Reshaping a nanobody against HutD

An arginine sits beside a tryptophan on a strand of HutD, a protein from Bacillota, offering a positive charge next to a broad aromatic ring. These two belong to the site facing our nanobody. Everything said here about structures and binding comes from computational prediction, with nothing measured.

The target, possibly one domain of HutD: MNMTYEIELIKKHQLQTNRWSGGTTTQLAIYPKDAIYSNEGNFTWRLSSARVEVEESVFTPLPNIQRVLMIIEGELLLQHQGHHKSILKPFDQDRFSGSWTTKSVGF

The starting nanobody: QVQLVESGGGLVQSGDSLRLSCTASGRRSSFYVMGWYRQAPGKRRELVADITSDGSIRYADSVKGRFTISRDNTKDTVYLQMNSLKPEDTAVYYCNANENQPDGAYWGKGTQVTVSS

Predicted starting complex, target first:
Amino acid sequence: MNMTYEIELIKKHQLQTNRWSGGTTTQLAIYPKDAIYSNEGNFTWRLSSARVEVEESVFTPLPNIQRVLMIIEGELLLQHQGHHKSILKPFDQDRFSGSWTTKSVGF
Amino acid sequence: QVQLVESGGGLVQSGDSLRLSCTASGRRSSFYVMGWYRQAPGKRRELVADITSDGSIRYADSVKGRFTISRDNTKDTVYLQMNSLKPEDTAVYYCNANENQPDGAYWGKGTQVTVSS
Repeated sequence: MNMTYEIELIKKHQLQTNRWSGGTTTQLAIYPKDAIYSNEGNFTWRLSSARVEVEESVFTPLPNIQRVLMIIEGELLLQHQGHHKSILKPFDQDRFSGSWTTKSVGF
Repeated sequence: QVQLVESGGGLVQSGDSLRLSCTASGRRSSFYVMGWYRQAPGKRRELVADITSDGSIRYADSVKGRFTISRDNTKDTVYLQMNSLKPEDTAVYYCNANENQPDGAYWGKGTQVTVSS
């Protein structure tokens, strides 16, 4: 089966940033491009960036989604209940299931 | 489970006013941020206004001075008063509510606002 591809250019001024009690989250891209992000919505993959201004956060569960988190600034301890812990420095990555109970602690 | 229900959309003429409301239902105690986004055909969804539980407000530049957001925390309800409506305000308006988590966003199904000249 031959696959074609499409290129989607998304400029900075097109980005959507949501506020929450501990910071902001900017959606950078979502596929399909018409998908609406929600805990119950259908999407194949999503890229987001968060500015976290609190020391601790509990991640929203995303059943059936695999996650990769990379820290850009600061240091972070990720705690995946019943699984593993990761101490992340800038540009370190951690892979985990969205179905896990995950907590972050900033340094 | 959380549901956001919008009401108040419709067809109006340029210069008219319209008031949107959105009520959150479910067993959540409160939302830190509630607000409104809109999406016109062929465009990406954009912020219109949001408001925090402690009263901090954002407006898109295109609606400042014409739209007013408010909320009633006791009813988990957010309102958007839209005055001096223009054809460019035509869009589906979506209610949004955010909790205390980076990806904890909820969205309504949207209400159509159409402004004719």

Residues are numbered sequentially, without an antibody scheme. Each design is compared with the working design, the best so far, which at first is the starting nanobody.

Is binding to the target enhanced by the Y32R variant? Prediction: no, diminished. The binder's Tyr32, in CDR1, lies against target Trp20 and Ser21. With arginine, the complex cannot be modelled reliably, perhaps because a flexible, charged chain replaces the ring poorly.

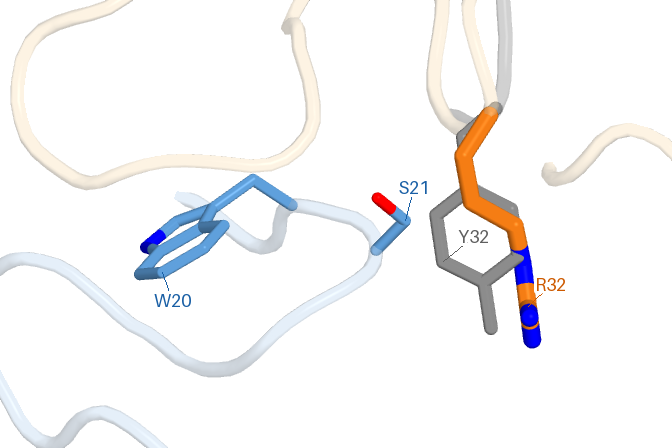
Y32R near target Trp20 and Ser21, with the old side chain gray, the new one orange and target residues blue. Each close-up shows one of several predicted models, with close polar atoms joined by dashes; only those that persist from model to model count as bonds in the text.

Suppose Q101R is introduced in CDR3. Does binding drop? Prediction: yes, it drops. The binder's Gln101 hydrogen-bonds to target Thr60. The arginine variant finds no dependable placement, leaving the cause unclear.

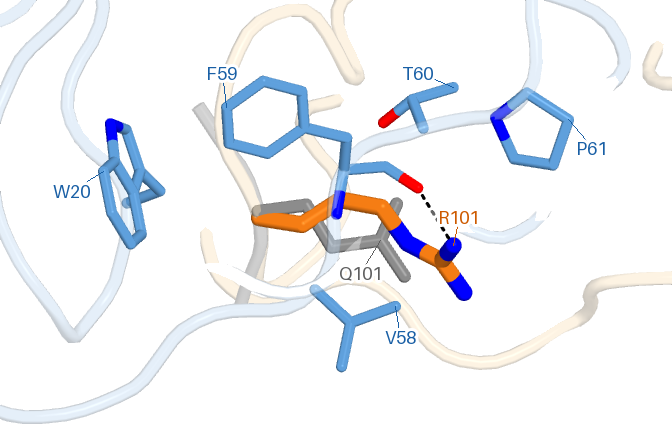
Q101R near target Val58, Phe59 and Thr60.

Do Q101R and A105T together tighten or loosen the complex? Prediction: they tighten it. The binder's Arg101 trades the glutamine's hydrogen bond for packing against target Val58 and Thr60. Where Ala105 only grazed target Asn18 and Ser38, threonine rests on target Tyr37 and hydrogen-bonds with target Asn39, including backbone to backbone. CDR3 also gains backbone bonds to target Ser21 and Thr60 while losing those to Arg19 and Thr25. Since Q101R alone fares worse, threonine appears to make the difference, at least alongside arginine. Both enter the working design.

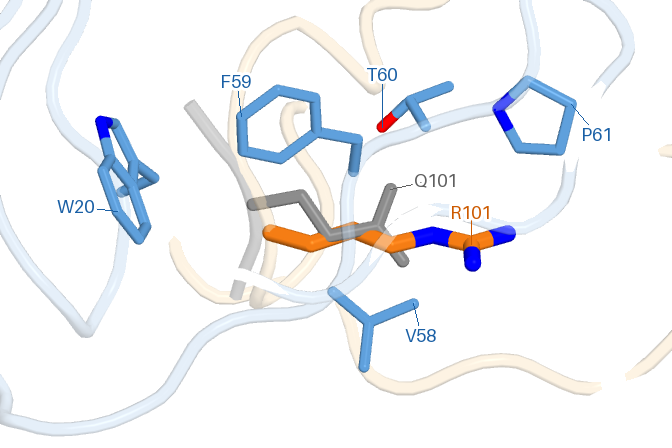
Q101R, from the paired substitution, near target Val58, Phe59 and Thr60.

How does V33P change binding? Prediction: it leaves binding about as it is. Valine and proline, both compact and nonpolar, pack against target Arg19 from this CDR1 position. Val33 stays.

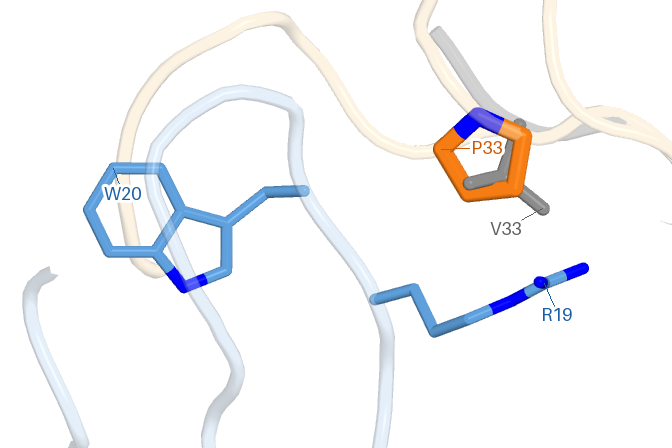
V33P near target Arg19 and Trp20.

Does the Y32M variant enhance binding? Prediction: no, binding is greatly diminished. The binder's Tyr32 now covers target Arg19 as well as Trp20 and Ser21, and methionine yields no trustworthy complex. Hydrophobicity alone seems insufficient here.

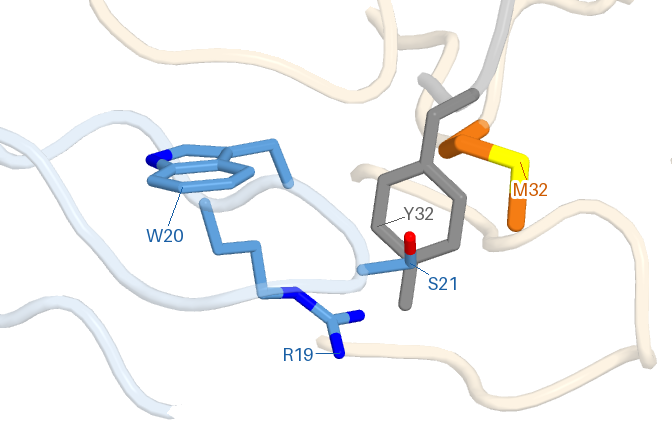
Y32M near target Arg19, Trp20 and Ser21.

With Y32I and P102L introduced, does binding drop? Prediction: yes, sharply. The tyrosine ring goes, along with a CDR3 proline that touches target Trp20 and bonds through its backbone to Thr60. No reliable arrangement emerges. Losing the ring or the proline's rigidity could be responsible.

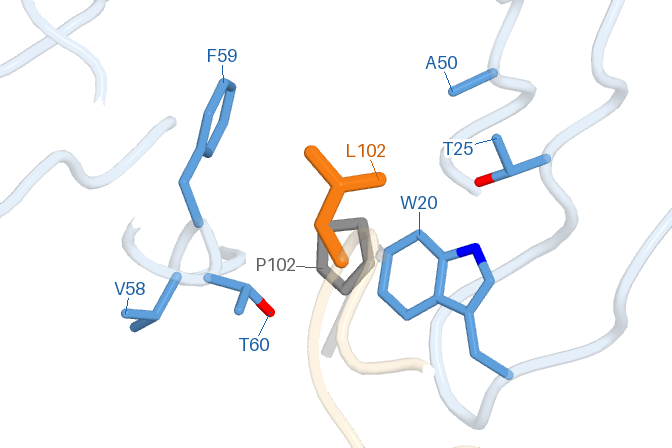
P102L near target Trp20, Phe59 and Thr60.

Do V33I and T105A tighten or loosen the complex? Prediction: they loosen it greatly. The first enlarges the side chain against target Arg19, and the second removes the threonine lying on target Tyr37. The binder's placement becomes uncertain. This echoes the earlier pairing of Arg101 with Ala105, though isoleucine may contribute.

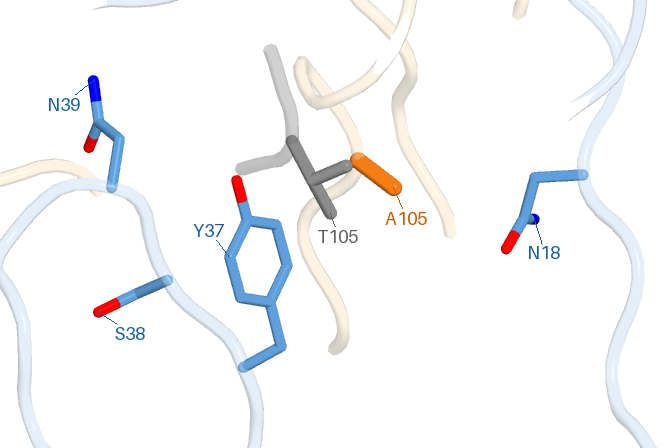
T105A near target Tyr37, Ser38 and Asn39.

What does G104N do to binding? Prediction: it makes little difference. In CDR3, glycine's backbone bond to target Thr60 gives way to asparagine packing there and hydrogen-bonding to target Asn39. Meanwhile the binder's Asp103 loses its salt bridge to target Arg67. Gains and losses may cancel, and Gly104 stays.

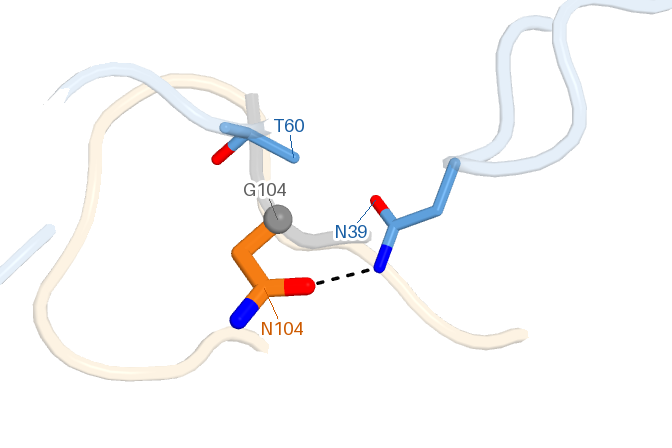
G104N near target Asn39 and Thr60.

Is binding enhanced by Y32H with Y106F? Prediction: no, diminished. Histidine's smaller ring still meets target Trp20 and Ser21 but misses Arg19. In CDR3, phenylalanine keeps tyrosine's packing on target Asn39 but, lacking the hydroxyl, loses the hydrogen bond. This design cannot separate the two effects.

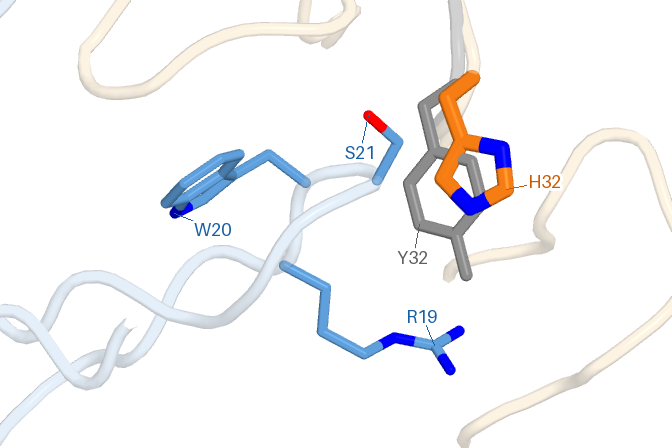
Y32H near target Arg19, Trp20 and Ser21.

Suppose R58V and Y106L are introduced. Does binding fall? Prediction: yes, it falls. The binder's Arg58, in CDR2, hydrogen-bonds to the backbone of target Thr17 and lies against Arg19 despite their like charges. Valine loses that bond and hardly reaches Arg19, while leucine only brushes target Asn39. Any relief from repulsion apparently fails to cover the combined losses.

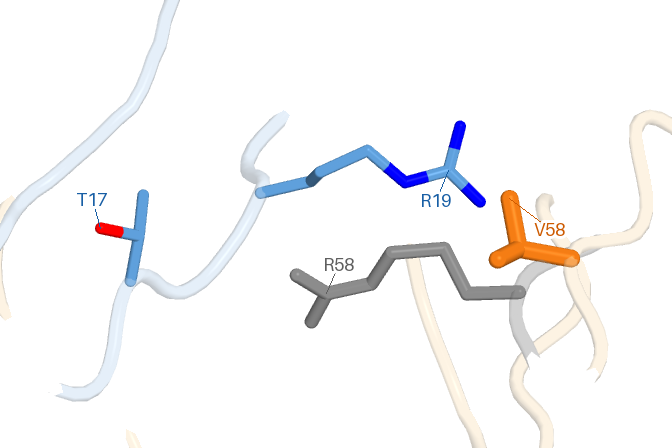
R58V near target Thr17 and Arg19.

Does N100K tighten or loosen the complex? Prediction: it tightens it greatly. The binder's Asn100, in CDR3, already touches target Ser21 and bonds to it through the backbone. Lysine keeps both contacts and adds a bond between the two backbones. No salt bridge appears, so the benefit may come from better seating of the loop. N100K joins the working design.

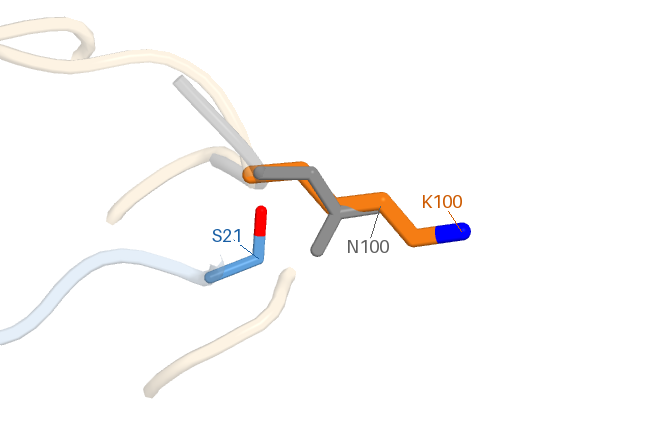
N100K near target Ser21.

How does Y106Q affect binding? Prediction: binding stays much the same. Glutamine gives up tyrosine's hydrogen bond and nearly all its contact with target Asn39, and the binder's Thr105 loses one bond there too. These contacts seem dispensable in this background, hinting that positions 32 and 58 mattered more in the earlier pairs. Tyr106 stays.

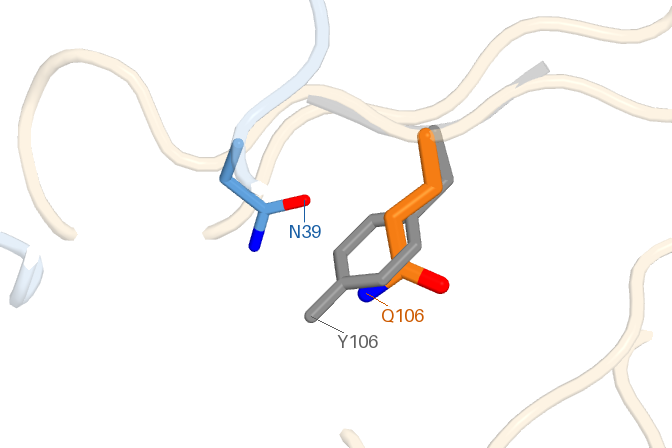
Y106Q near target Asn39.

Does the E99H variant enhance binding? Prediction: no, it is essentially unaltered. The binder's Glu99, in CDR3, skims target Trp20 and Thr60, and histidine skims only Trp20. Two contacts elsewhere, with target Asn18 and Ser21, lapse without evident cost. The position looks peripheral, and glutamate stays.

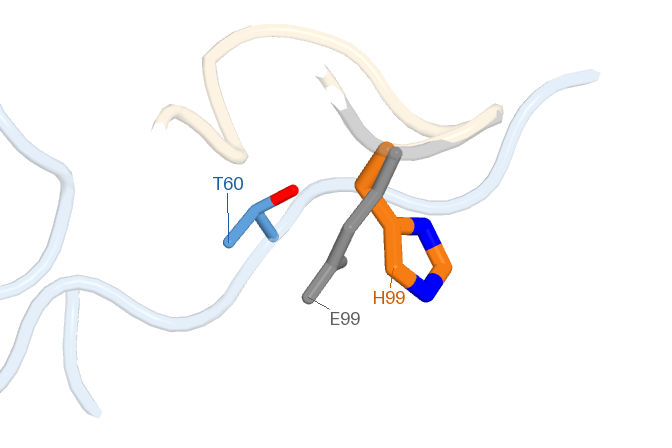
E99H near target Thr60.

If R101K and D103N are introduced, does binding drop? Prediction: yes, steeply. Lysine packs on target Thr60 where arginine met Val58. Asparagine keeps Asp103's backbone bond to target Tyr37, but trades packing on that ring for Leu62 and loses the salt bridges to target Arg46 and Arg67. Removing the charge facing two arginines is the likeliest cause, although neither substitution is tested alone.

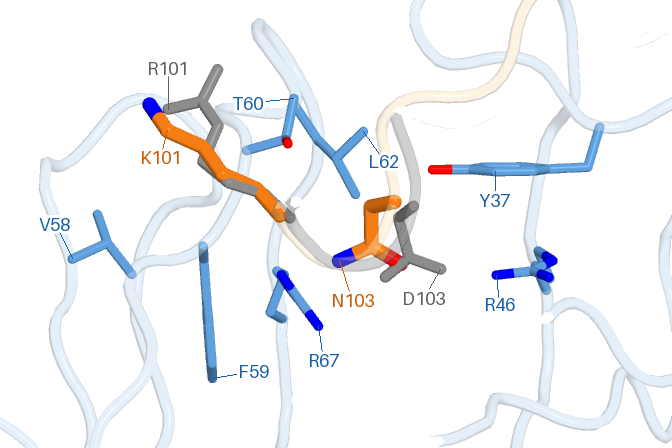
D103N and R101K near target Tyr37, Arg46, Val58, Thr60 and Arg67.

Does F31I tighten or loosen the complex? Prediction: it tightens it. Neither side chain at this CDR1 position touches the target consistently. Elsewhere, the binder's framework Arg44 regains a salt bridge with target Glu8, and its Asn98 settles against target Asn18. The effect seems indirect, and the contacts do not reveal how it arises. F31I is carried forward.

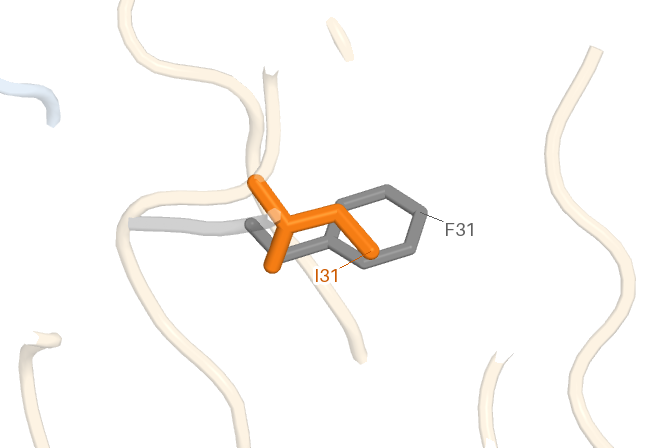
F31I, with no target residue close enough to be drawn.

What does R58Y do to binding? Prediction: it erodes binding severely. Tyrosine loses the bond to target Thr17 and scarcely meets Arg19. The binder's contacts with target Glu8, Asn18 and Ser38 also slip. As with valine, this suggests that arginine's reach and hydrogen bonding outweigh its awkward charge.

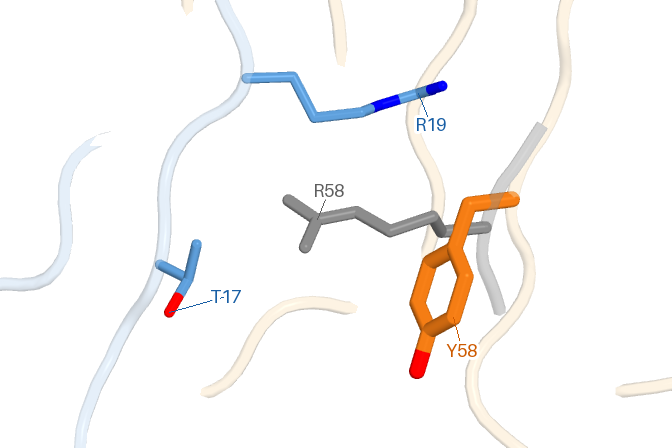
R58Y near target Thr17 and Arg19.

The best design overall carries F31I, N100K, Q101R and A105T. It has a confidently modelled interface and is predicted to bind far better than the starting nanobody.

Its sequence: QVQLVESGGGLVQSGDSLRLSCTASGRRSSIYVMGWYRQAPGKRRELVADITSDGSIRYADSVKGRFTISRDNTKDTVYLQMNSLKPEDTAVYYCNANEKRPDGTYWGKGTQVTVSS

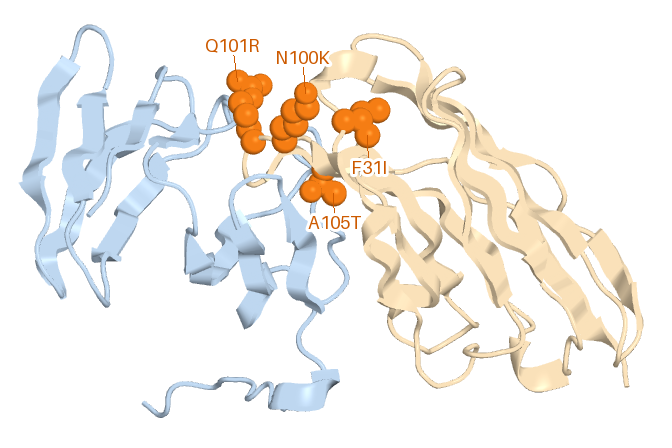
The final complex, with the target pale blue, the binder pale orange and side chains that differ from the start as orange spheres.

So what does HutD want from a binder? Along the target's stretch from Thr17 to Ser21, the predictions favor tyrosine at binder position 32, a compact valine or proline at 33, arginine at 58 and lysine at 100. The binder's Asp50 and Ser56 supply a salt bridge and hydrogen bonds to target Arg19, though neither is varied here.

In the rest of CDR3, the predictions favor keeping Pro102 against target Trp20, a negative charge at 103 facing target Arg46 and Arg67, and Thr105 against target Tyr37 and Asn39, though the evidence for these comes from paired substitutions. Isoleucine at 31 appears to help indirectly, while 99, 104 and 106 tolerate some change. The predictions argue against removing the ring at 32, replacing Arg58 merely to avoid like charges, neutralizing Asp103, or using Arg101 without Thr105.